The target is 4-carboxymuconolactone decarboxylase.

Target sequence: MSDNKYESGLAMRKQVLGDDHVQRSLDRASEFTRPIQELATGYCWGEIWTREGLSLRERSLINLGMLTALNRSHELAVHVRGAVRNGCTRQEIQEALLQASVYCGMPAGLEAFRVADQTLDAVDREREAANGSDGSAPARDPEVSADEGK

Starting minibinder sequence: SAPRLSPEQQWELKIDFKFYYEEKHGEYLDVNNLTNEQLDEFVEFIREQEPQYLDAVIELAEELKAENAAQ

Structure prediction before any mutation:
């Protein structure tokens, strides 16, 4: 597979999920798991996430729904942070999880909400700590208008 | 001593521990509010699974235990 696809995929993966998370995933790969990690980086991140047909924000919201339906709570936690990094609001994340809950099952939806709530709370605490460490008042999430939805 | 972990690195290690803990104990764990007993188990989890982070996690656990005592 082309090294250019892998390198663009690695950059995209880090942009969405964060440098530390991605580096840790790559560092934990064994000889046995390396081929699937290369496929994930080169194909998932390098070929699909890079397509212009949906924004990164839209792709994140779709992924939250799919991970909820698959009951992949660990990956859901990671992708909730990715969704925030891609510009999704707390309200948009809530709406995506509601949609998945009613189409895919309430037990998975209830778990997804608990995981997302904890994850978003952690992000808020991190932002408050960073602002407190530099002496500035904590930055609030932008006051965008009410959920614009589609 | 080991470099201090970023908040995101701390969160990711706690998330790994959460899913390990819940599978092992069948009990809910809130990564934002670890009890002292859960913090001790978190250190042991890191000792066994991610020893490169052990020193930093010991320091983090002591900080969080101090916060728990202050409540």
């Amino acid at each position: 597979m082309s090294d250019n696809k892998y390198e663009s995929g690695l950059a995209m993966r880090k942009q969405v999920l964060g440098d530390d998370h991605v580096q840790r995933s790559l560092d934990r790969a064994s000889e046995f798991t390396r081929p699937i990690q290369e496929l994930a980086t080169g194909y998932c991140w390098g070929e699909i996430w890079t397509r212009e047909g949906l924004s990164l924000r839209e792709r994140s919201l779709i992924n939250l729904g799919m991970l909820t339906a698959l009951n992949r709570s660990h990956e859901l936690a990671v992708h909730v942070r990715g969704a925030v990094r891609n510009g999704c609001t707390r309200q948009e994340i809530q709406e995506a999880l509601l949609q998945a809950s009613v189409y895919c099952g309430m037990p998975a939806g209830l778990e997804a909400f608990r995981v997302a709530d904890q994850t978003l709370d952690a992000v808020d605490r991190e932002r408050e700590a960073a602002n407190g460490s530099d002496g500035s008042a904590p930055a609030r999430d932008p006051e965008v208008s009410a959920d614009e939805g589609k | 001593s080991a470099p201090r972990l970023s908040p995101e690195q701390q969160w990711e290690l706690k998330i790994d521990f959460k899913f390990y803990y819940e599978e092992k104990h069948g009990e809910y764990l809130d990564v934002n509010n670890l009890t002292n007993e859960q913090l001790d188990e978190f250190v042991e989890f890191i000792r066994e699974q991610e020893p490169q982070y052990l020193d930093a996690v010991i320091e983090l656990a002591e900080e969080l235990k101090a916060e728990n005592a202050a409540q």

All structures and effects on binding described here are computed predictions, not laboratory measurements.

The predicted grip of the Tyr28→Lys variant on the target tightens relative to the starting design. Tyr28, in a binder loop, hydrogen bonds to target Gln118, whereas the lysine lies against target Arg114 despite their shared positive charge. Binder Glu22 gains a salt bridge to Arg114, which may offset that repulsion, the new proximity of binder Lys18 to the same arginine, and the loss of a backbone hydrogen bond between binder Leu29 and Gln118. This candidate becomes the current lead.

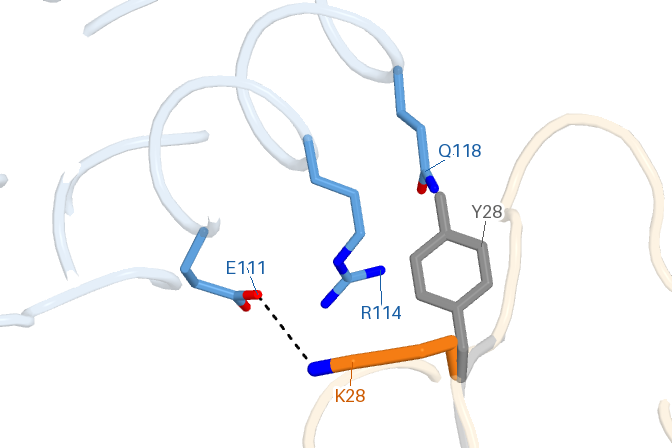
Tyr28→Lys, with the old side chain in gray, the new one in orange, and target Glu111, Arg114 and Gln118 in blue. The close-ups each come from a single predicted structure, whose polar contacts are dashed; the text follows the consensus of the predictions, so the two can differ.

Modelled binding by the Lys18→Met variant surpasses that of the current lead. Lys18, on the binder's first helix, hydrogen bonds to target Gln118 but places a positive charge near target Arg114. Methionine only grazes these residues and target Val115, while the backbone of binder Leu29 gains a hydrogen bond to Arg114. Relief of charge repulsion is a plausible cause, and the mutation is kept.

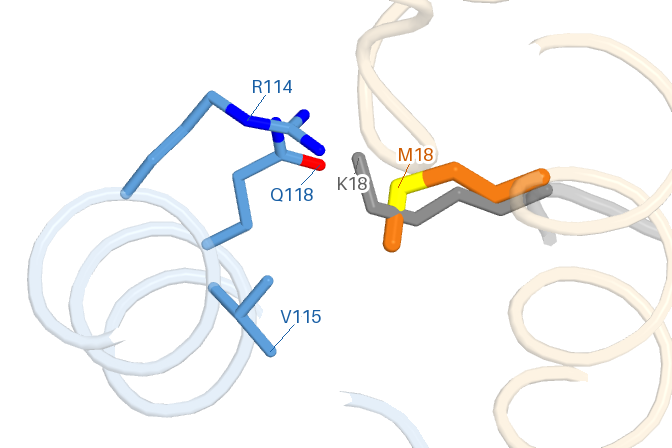
Lys18→Met beside target Arg114, Val115 and Gln118.

The Trp11→Asn form of the binder is predicted to grip the target far less tightly. Trp11, on the first helix, rests against target Ala77, Val78, Arg81 and Thr119. With asparagine, the binder cannot be placed reliably on the target. A small polar side chain probably cannot replace the broad nonpolar surface of the indole ring, and Trp11 stays.

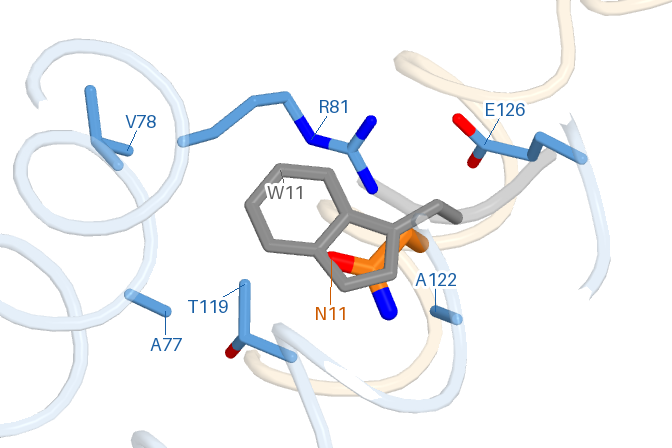
Trp11→Asn with target Ala77, Val78, Arg81 and Thr119.

The Lys28→Tyr/Asp30→Gln/Val31→Ser mutations severely compromise predicted affinity for the target. In the current lead's loop, Lys28 pairs with target Glu111 and lies against Arg114, Asp30 brushes target Gln118, and the Val31 backbone hydrogen bonds to that glutamine. The candidate yields no dependable binding geometry and is dropped. It reverses an earlier favorable mutation, but the share of each change in the loss is unknown.

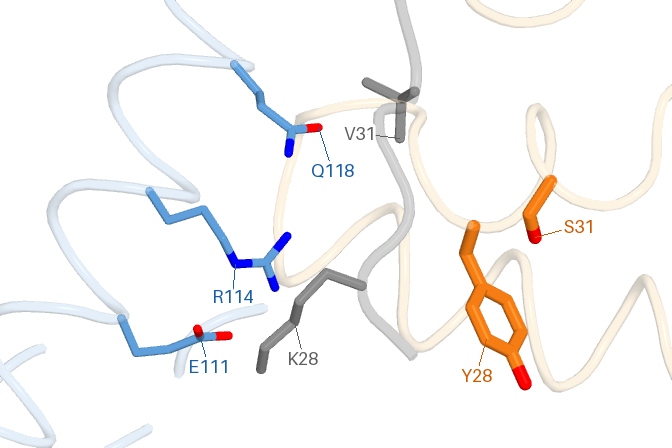
Lys28→Tyr and Val31→Ser, overlaid on the earlier design's pose, near target Glu111, Arg114 and Gln118.

The computed grip of the Glu12→Gly variant neither tightens nor loosens appreciably. Glu12, on the first helix, forms a hydrogen bond to target His21 and a salt bridge to target Arg24, and glycine gives up both. Neighbors may compensate, since binder Leu13 now meets Arg24 and binder Asp16 pairs with target Arg28. The current lead is unchanged.

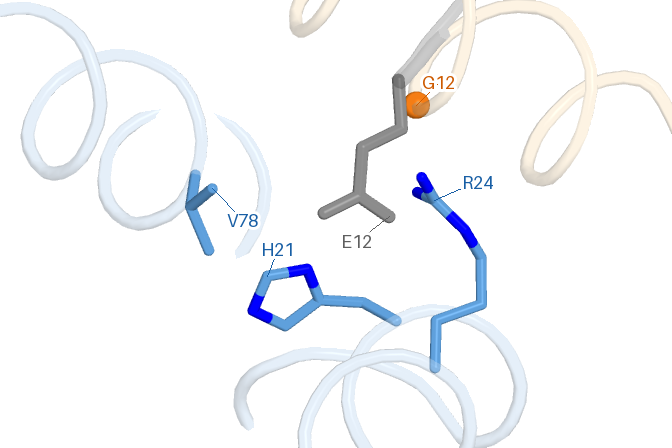
Glu12→Gly near target His21, Arg24 and Val78.

Predicted binding by the Leu13→Ser variant resembles that of the current lead. On the first helix, Leu13 makes only glancing contact with target Arg24, whereas serine hydrogen bonds to it, as does the backbone of binder Gln9. Binder Glu12 meanwhile loses its salt bridge to that arginine, which seems to exchange partners for little net benefit. The mutation is not adopted.

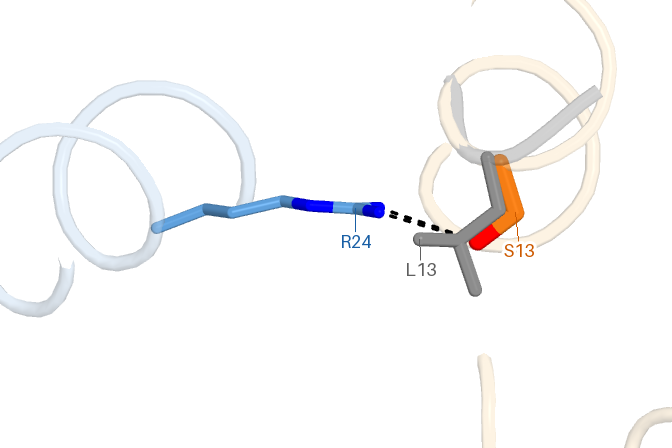
Leu13→Ser beside target Arg24.

The Pro7→Tyr/Trp11→Tyr form is expected to hold the target less tightly. Near the start of the first helix, Tyr7 keeps proline's contact with target Glu126 and adds Ala129. Tyr11 meets target Arg81 and Ala122 and hydrogen bonds to Thr119, but no longer reaches Ala77 or Val78. The smaller ring may cover this patch less well, although neither mutation is tested alone. Both are discarded.

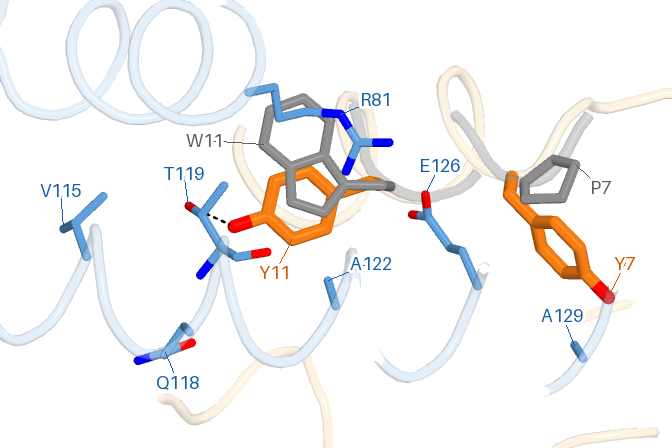
Pro7→Tyr/Trp11→Tyr with target Arg81, Thr119, Ala122, Glu126 and Ala129.

The Asn32→Met mutation compromises modelled affinity. In the binder loop, Asn32 hydrogen bonds to target Asp121 and the backbone of target Gln118, while its own backbone bonds to target Arg125. Methionine lies along the same stretch of helix but makes none of these bonds, suggesting that packing alone is a poor substitute here. Asn32 is retained.

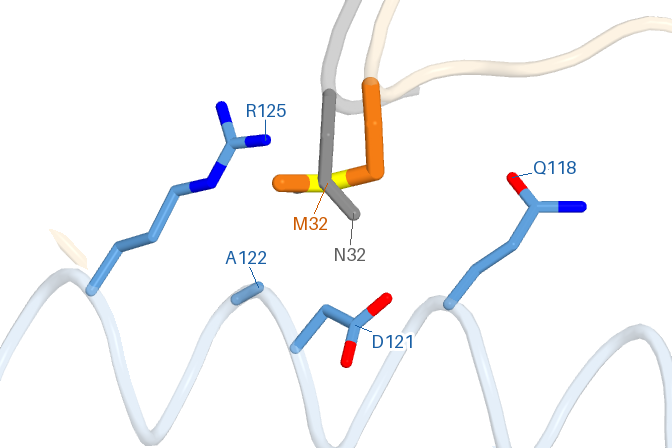
Asn32→Met beside target Gln118, Asp121, Ala122 and Arg125.

The predicted grip of the Asn32→His variant loosens. Histidine preserves the hydrogen bond to the target Gln118 backbone, but those to target Asp121 and Arg125 disappear. Polarity alone therefore seems insufficient, and the compact amide of asparagine may fit the available partners better than a ring does. The candidate is set aside.

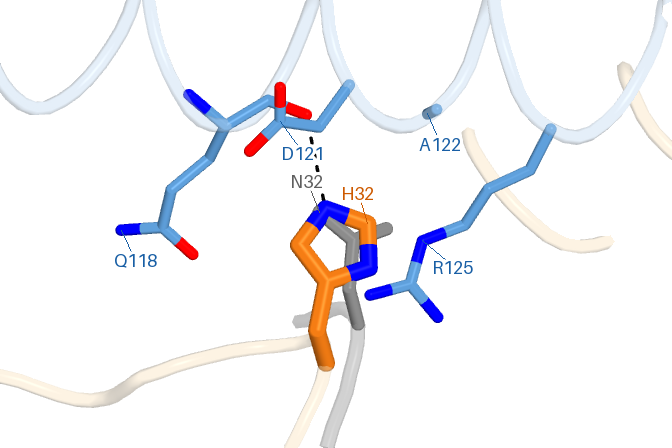
Asn32→His beside target Gln118, Asp121, Ala122 and Arg125.

Computed binding by the Gln9→Met/Glu12→Asp variant surpasses that of the current lead. On the first helix, Met9 keeps glutamine's contact with target Asp20 and extends to Arg24. The shorter Asp12 still hydrogen bonds to target His21 but relinquishes the salt bridge to Arg24. Binder Ile15 also meets target His74, and binder Asp16 pairs with target Arg28, though both contacts arise without benefit in Leu13→Ser. Methionine lying along the arginine may help, but the two mutations cannot be separated. Both are carried forward.

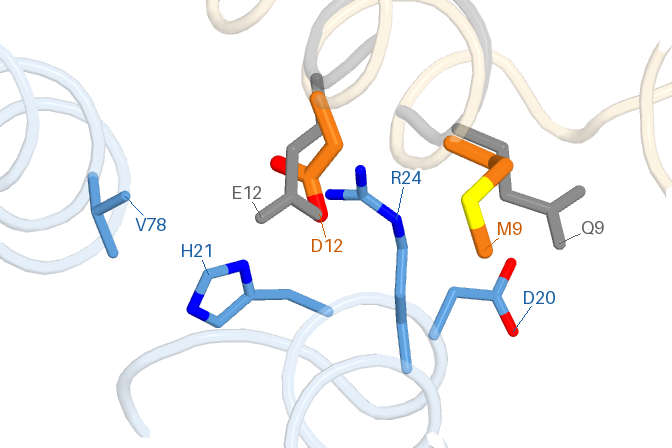
Gln9→Met/Glu12→Asp near target Asp20, His21, Arg24 and Val78.

The Trp11→His form is predicted to grip the target less tightly. Histidine touches target Arg81, Thr119 and Ala122, as tryptophan does in the current lead, and adds a hydrogen bond to Arg81. These contacts do not explain the loss, but reduced nonpolar surface would fit all the replacements tried here. Trp11 remains.

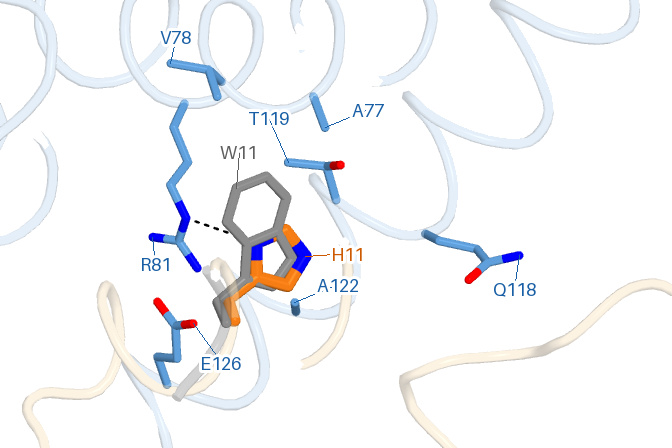
Trp11→His with target Ala77, Val78, Arg81, Thr119 and Ala122.

The Asp16→Tyr mutation lowers expected affinity for the target. From the first helix, Asp16 forms salt bridges to target Arg24 and Arg28 and a hydrogen bond to target His74. Tyrosine merely skims the arginines, the binder shifts position, and its Val31 no longer packs against target Gln118. A compact negative charge appears better suited to this basic patch, so Asp16 stays.

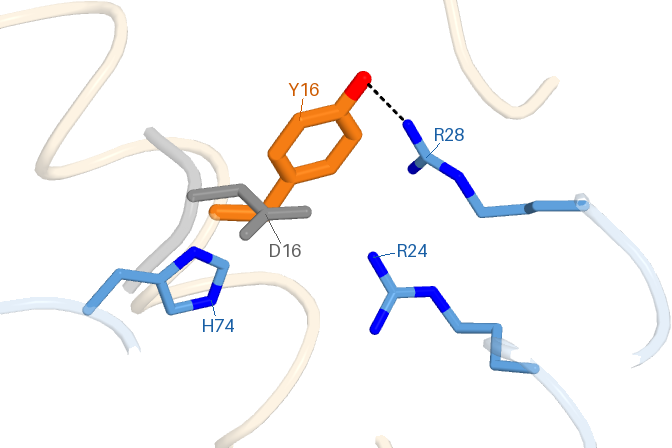
Asp16→Tyr near target Arg24, Arg28 and His74.

The modelled grip of the Leu29→Pro variant loosens. In the binder loop, the Leu29 backbone hydrogen bonds to target Arg114 and Gln118, and proline keeps only the bond to Gln118. The lost bond may contribute, as may the restriction that proline's ring places on loop shape. The mutation is rejected.

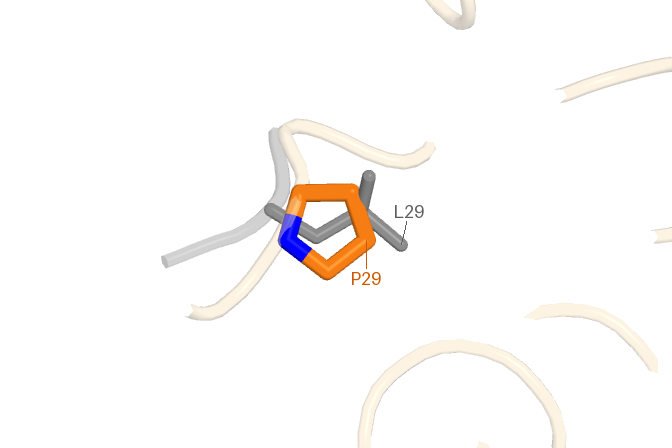
Leu29→Pro, with no target residue near enough to be drawn.

Predicted binding by the Leu13→Tyr/Glu22→Trp/Lys28→Asp variant trails far behind that of the current lead. Tyr13 rests more fully on target Arg24, but Trp22, on the first helix, forfeits the salt bridge to target Arg114 and finds no stable partner. Asp28 pairs with Arg114 instead, while bringing negative charge near target Glu111, and binder Leu29 loses its backbone bond to Arg114. Disruption of this charge network is a possible cause, though no single mutation can be blamed. None is kept.

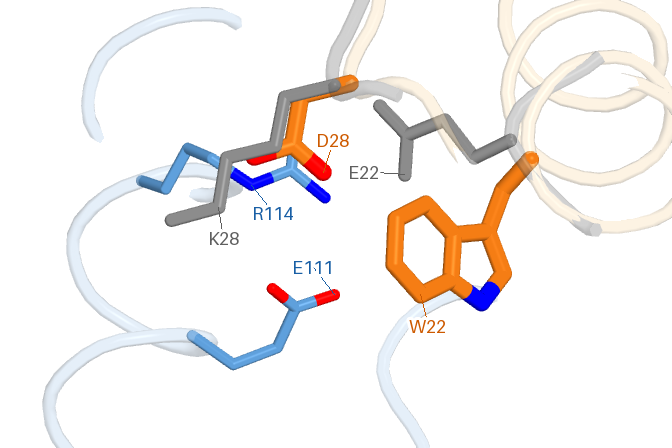
Glu22→Trp and Lys28→Asp beside target Glu111 and Arg114.

The Met18→Thr form is expected to grip the target about as tightly as the current lead. Threonine lacks methionine's light contacts with target Arg114, Val115 and Gln118. Binder Val31 lets go of Gln118, while binder Asp30 and Phe19 settle against Gln118 and Val115, respectively. This tolerance supports the idea that removing lysine's charge matters more than methionine's packing. Met18 is left in place.

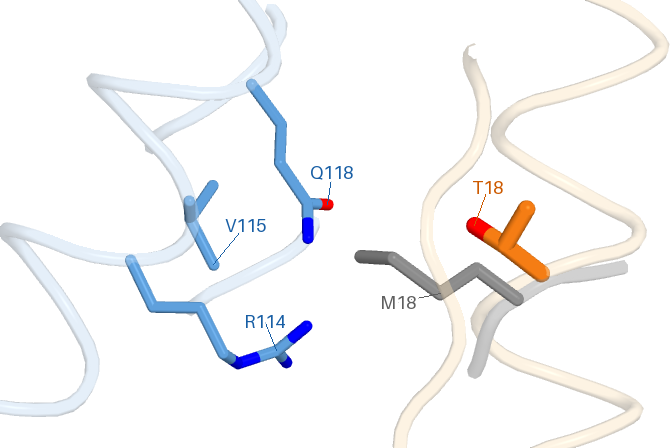
Met18→Thr near target Arg114, Val115 and Gln118.

The Ile15→Leu/Val31→Ile/Glu50→Asp mutations boost predicted affinity for the target. Each conserves its predecessor's role: Leu15, on the first helix, sits against target His74 and Ala77; Ile31, in the loop, keeps its packing and backbone bond with target Gln118; and Asp50, in another loop, pairs with target Arg24. Binder Leu13 gains contact with Arg24, but it also does so in candidates that show no improvement, so the contacts leave the gain unexplained. All three mutations enter the current lead.

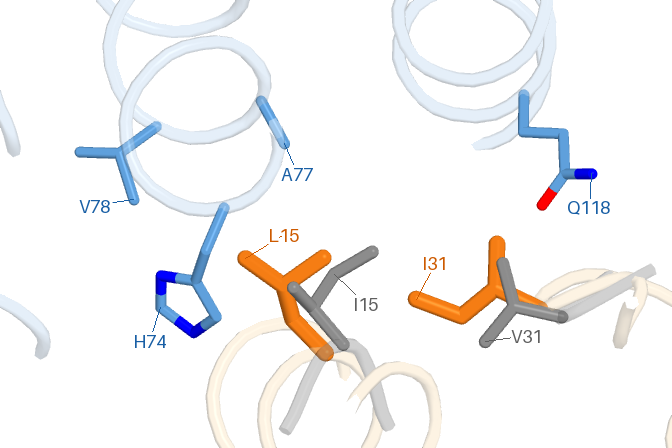
Ile15→Leu and Val31→Ile with target His74, Ala77, Val78 and Gln118.

The computed grip of the Pro7→His/Glu8→Asn/Asn32→Arg variant loosens sharply. On the first helix, His7 adds contact with target Ala129, and Asn8 trades glutamate's position by target Gly18 and Asp20 for a hydrogen bond to target Arg81. Arg32 forms salt bridges to target Asp117 and Asp121 but loses the hydrogen bonds to Gln118 and Arg125. The result agrees with the other Asn32 replacements, although the helix mutations may also contribute, and binder Asp12 loses a salt bridge to target Arg24 that has re-formed in the current lead. The candidate is dropped.

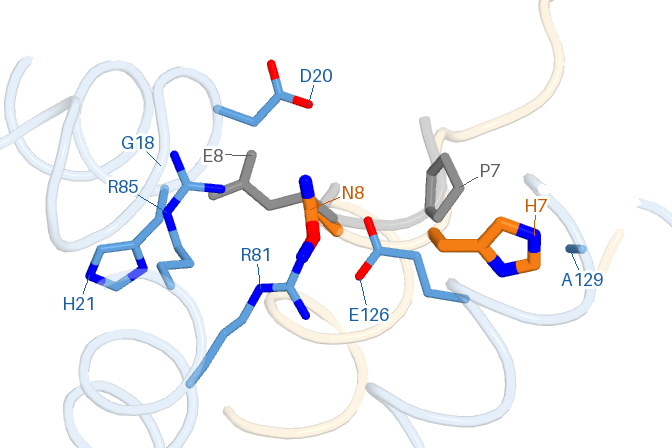
Pro7→His and Glu8→Asn near target Gly18, Asp20, Arg81, Glu126 and Ala129.

The best design overall carries Gln9→Met/Glu12→Asp/Ile15→Leu/Lys18→Met/Tyr28→Lys/Val31→Ile/Glu50→Asp. It is predicted to bind far better than the starting design, and its interface is modelled with confidence.

Final sequence: SAPRLSPEMQWDLKLDFMFYYEEKHGEKLDINNLTNEQLDEFVEFIREQDPQYLDAVIELAEELKAENAAQ

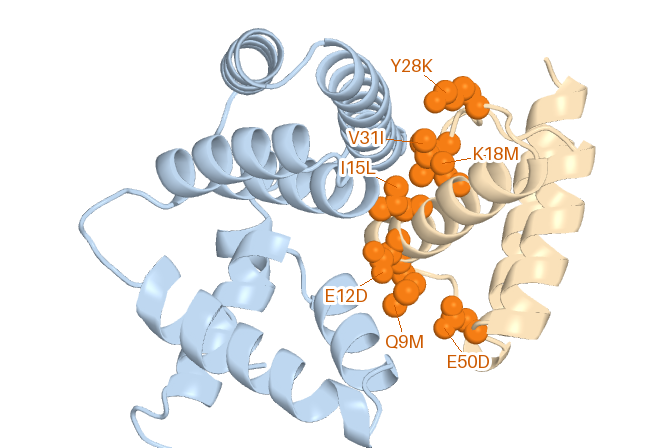
The final complex, with the target in pale blue, the binder in pale orange, and side chains that differ from the start as orange spheres.

The predictions favor a binder that engages this target through its first helix and the following loop. On the helix, they favor tryptophan at position 11, covering target Ala77, Val78, Arg81 and Thr119, and aspartate at position 16, facing target Arg24, Arg28 and His74. The best design surrounds these with nonpolar Leu15 and Phe19 against target His74, and with Met9 and the acidic Asp12 and Asp50 around target Arg24, although their individual contributions are not established.

Near target Arg114 and Glu111, the favored arrangement is an uncharged residue at binder position 18, glutamate at 22 and lysine at 28. Further along the loop, the predictions favor backbone hydrogen bonds from positions 29 and 31 to target Gln118, with asparagine at 32 linking Gln118 and Arg125.

Binder positions 12, 13 and 18 each tolerate a smaller side chain. The predictions disfavor smaller residues at 11, tyrosine at 16, lysine at 18, proline at 29 and bulkier replacements for Asn32, and they give no assurance that an added hydrogen bond or salt bridge repays the contacts it displaces.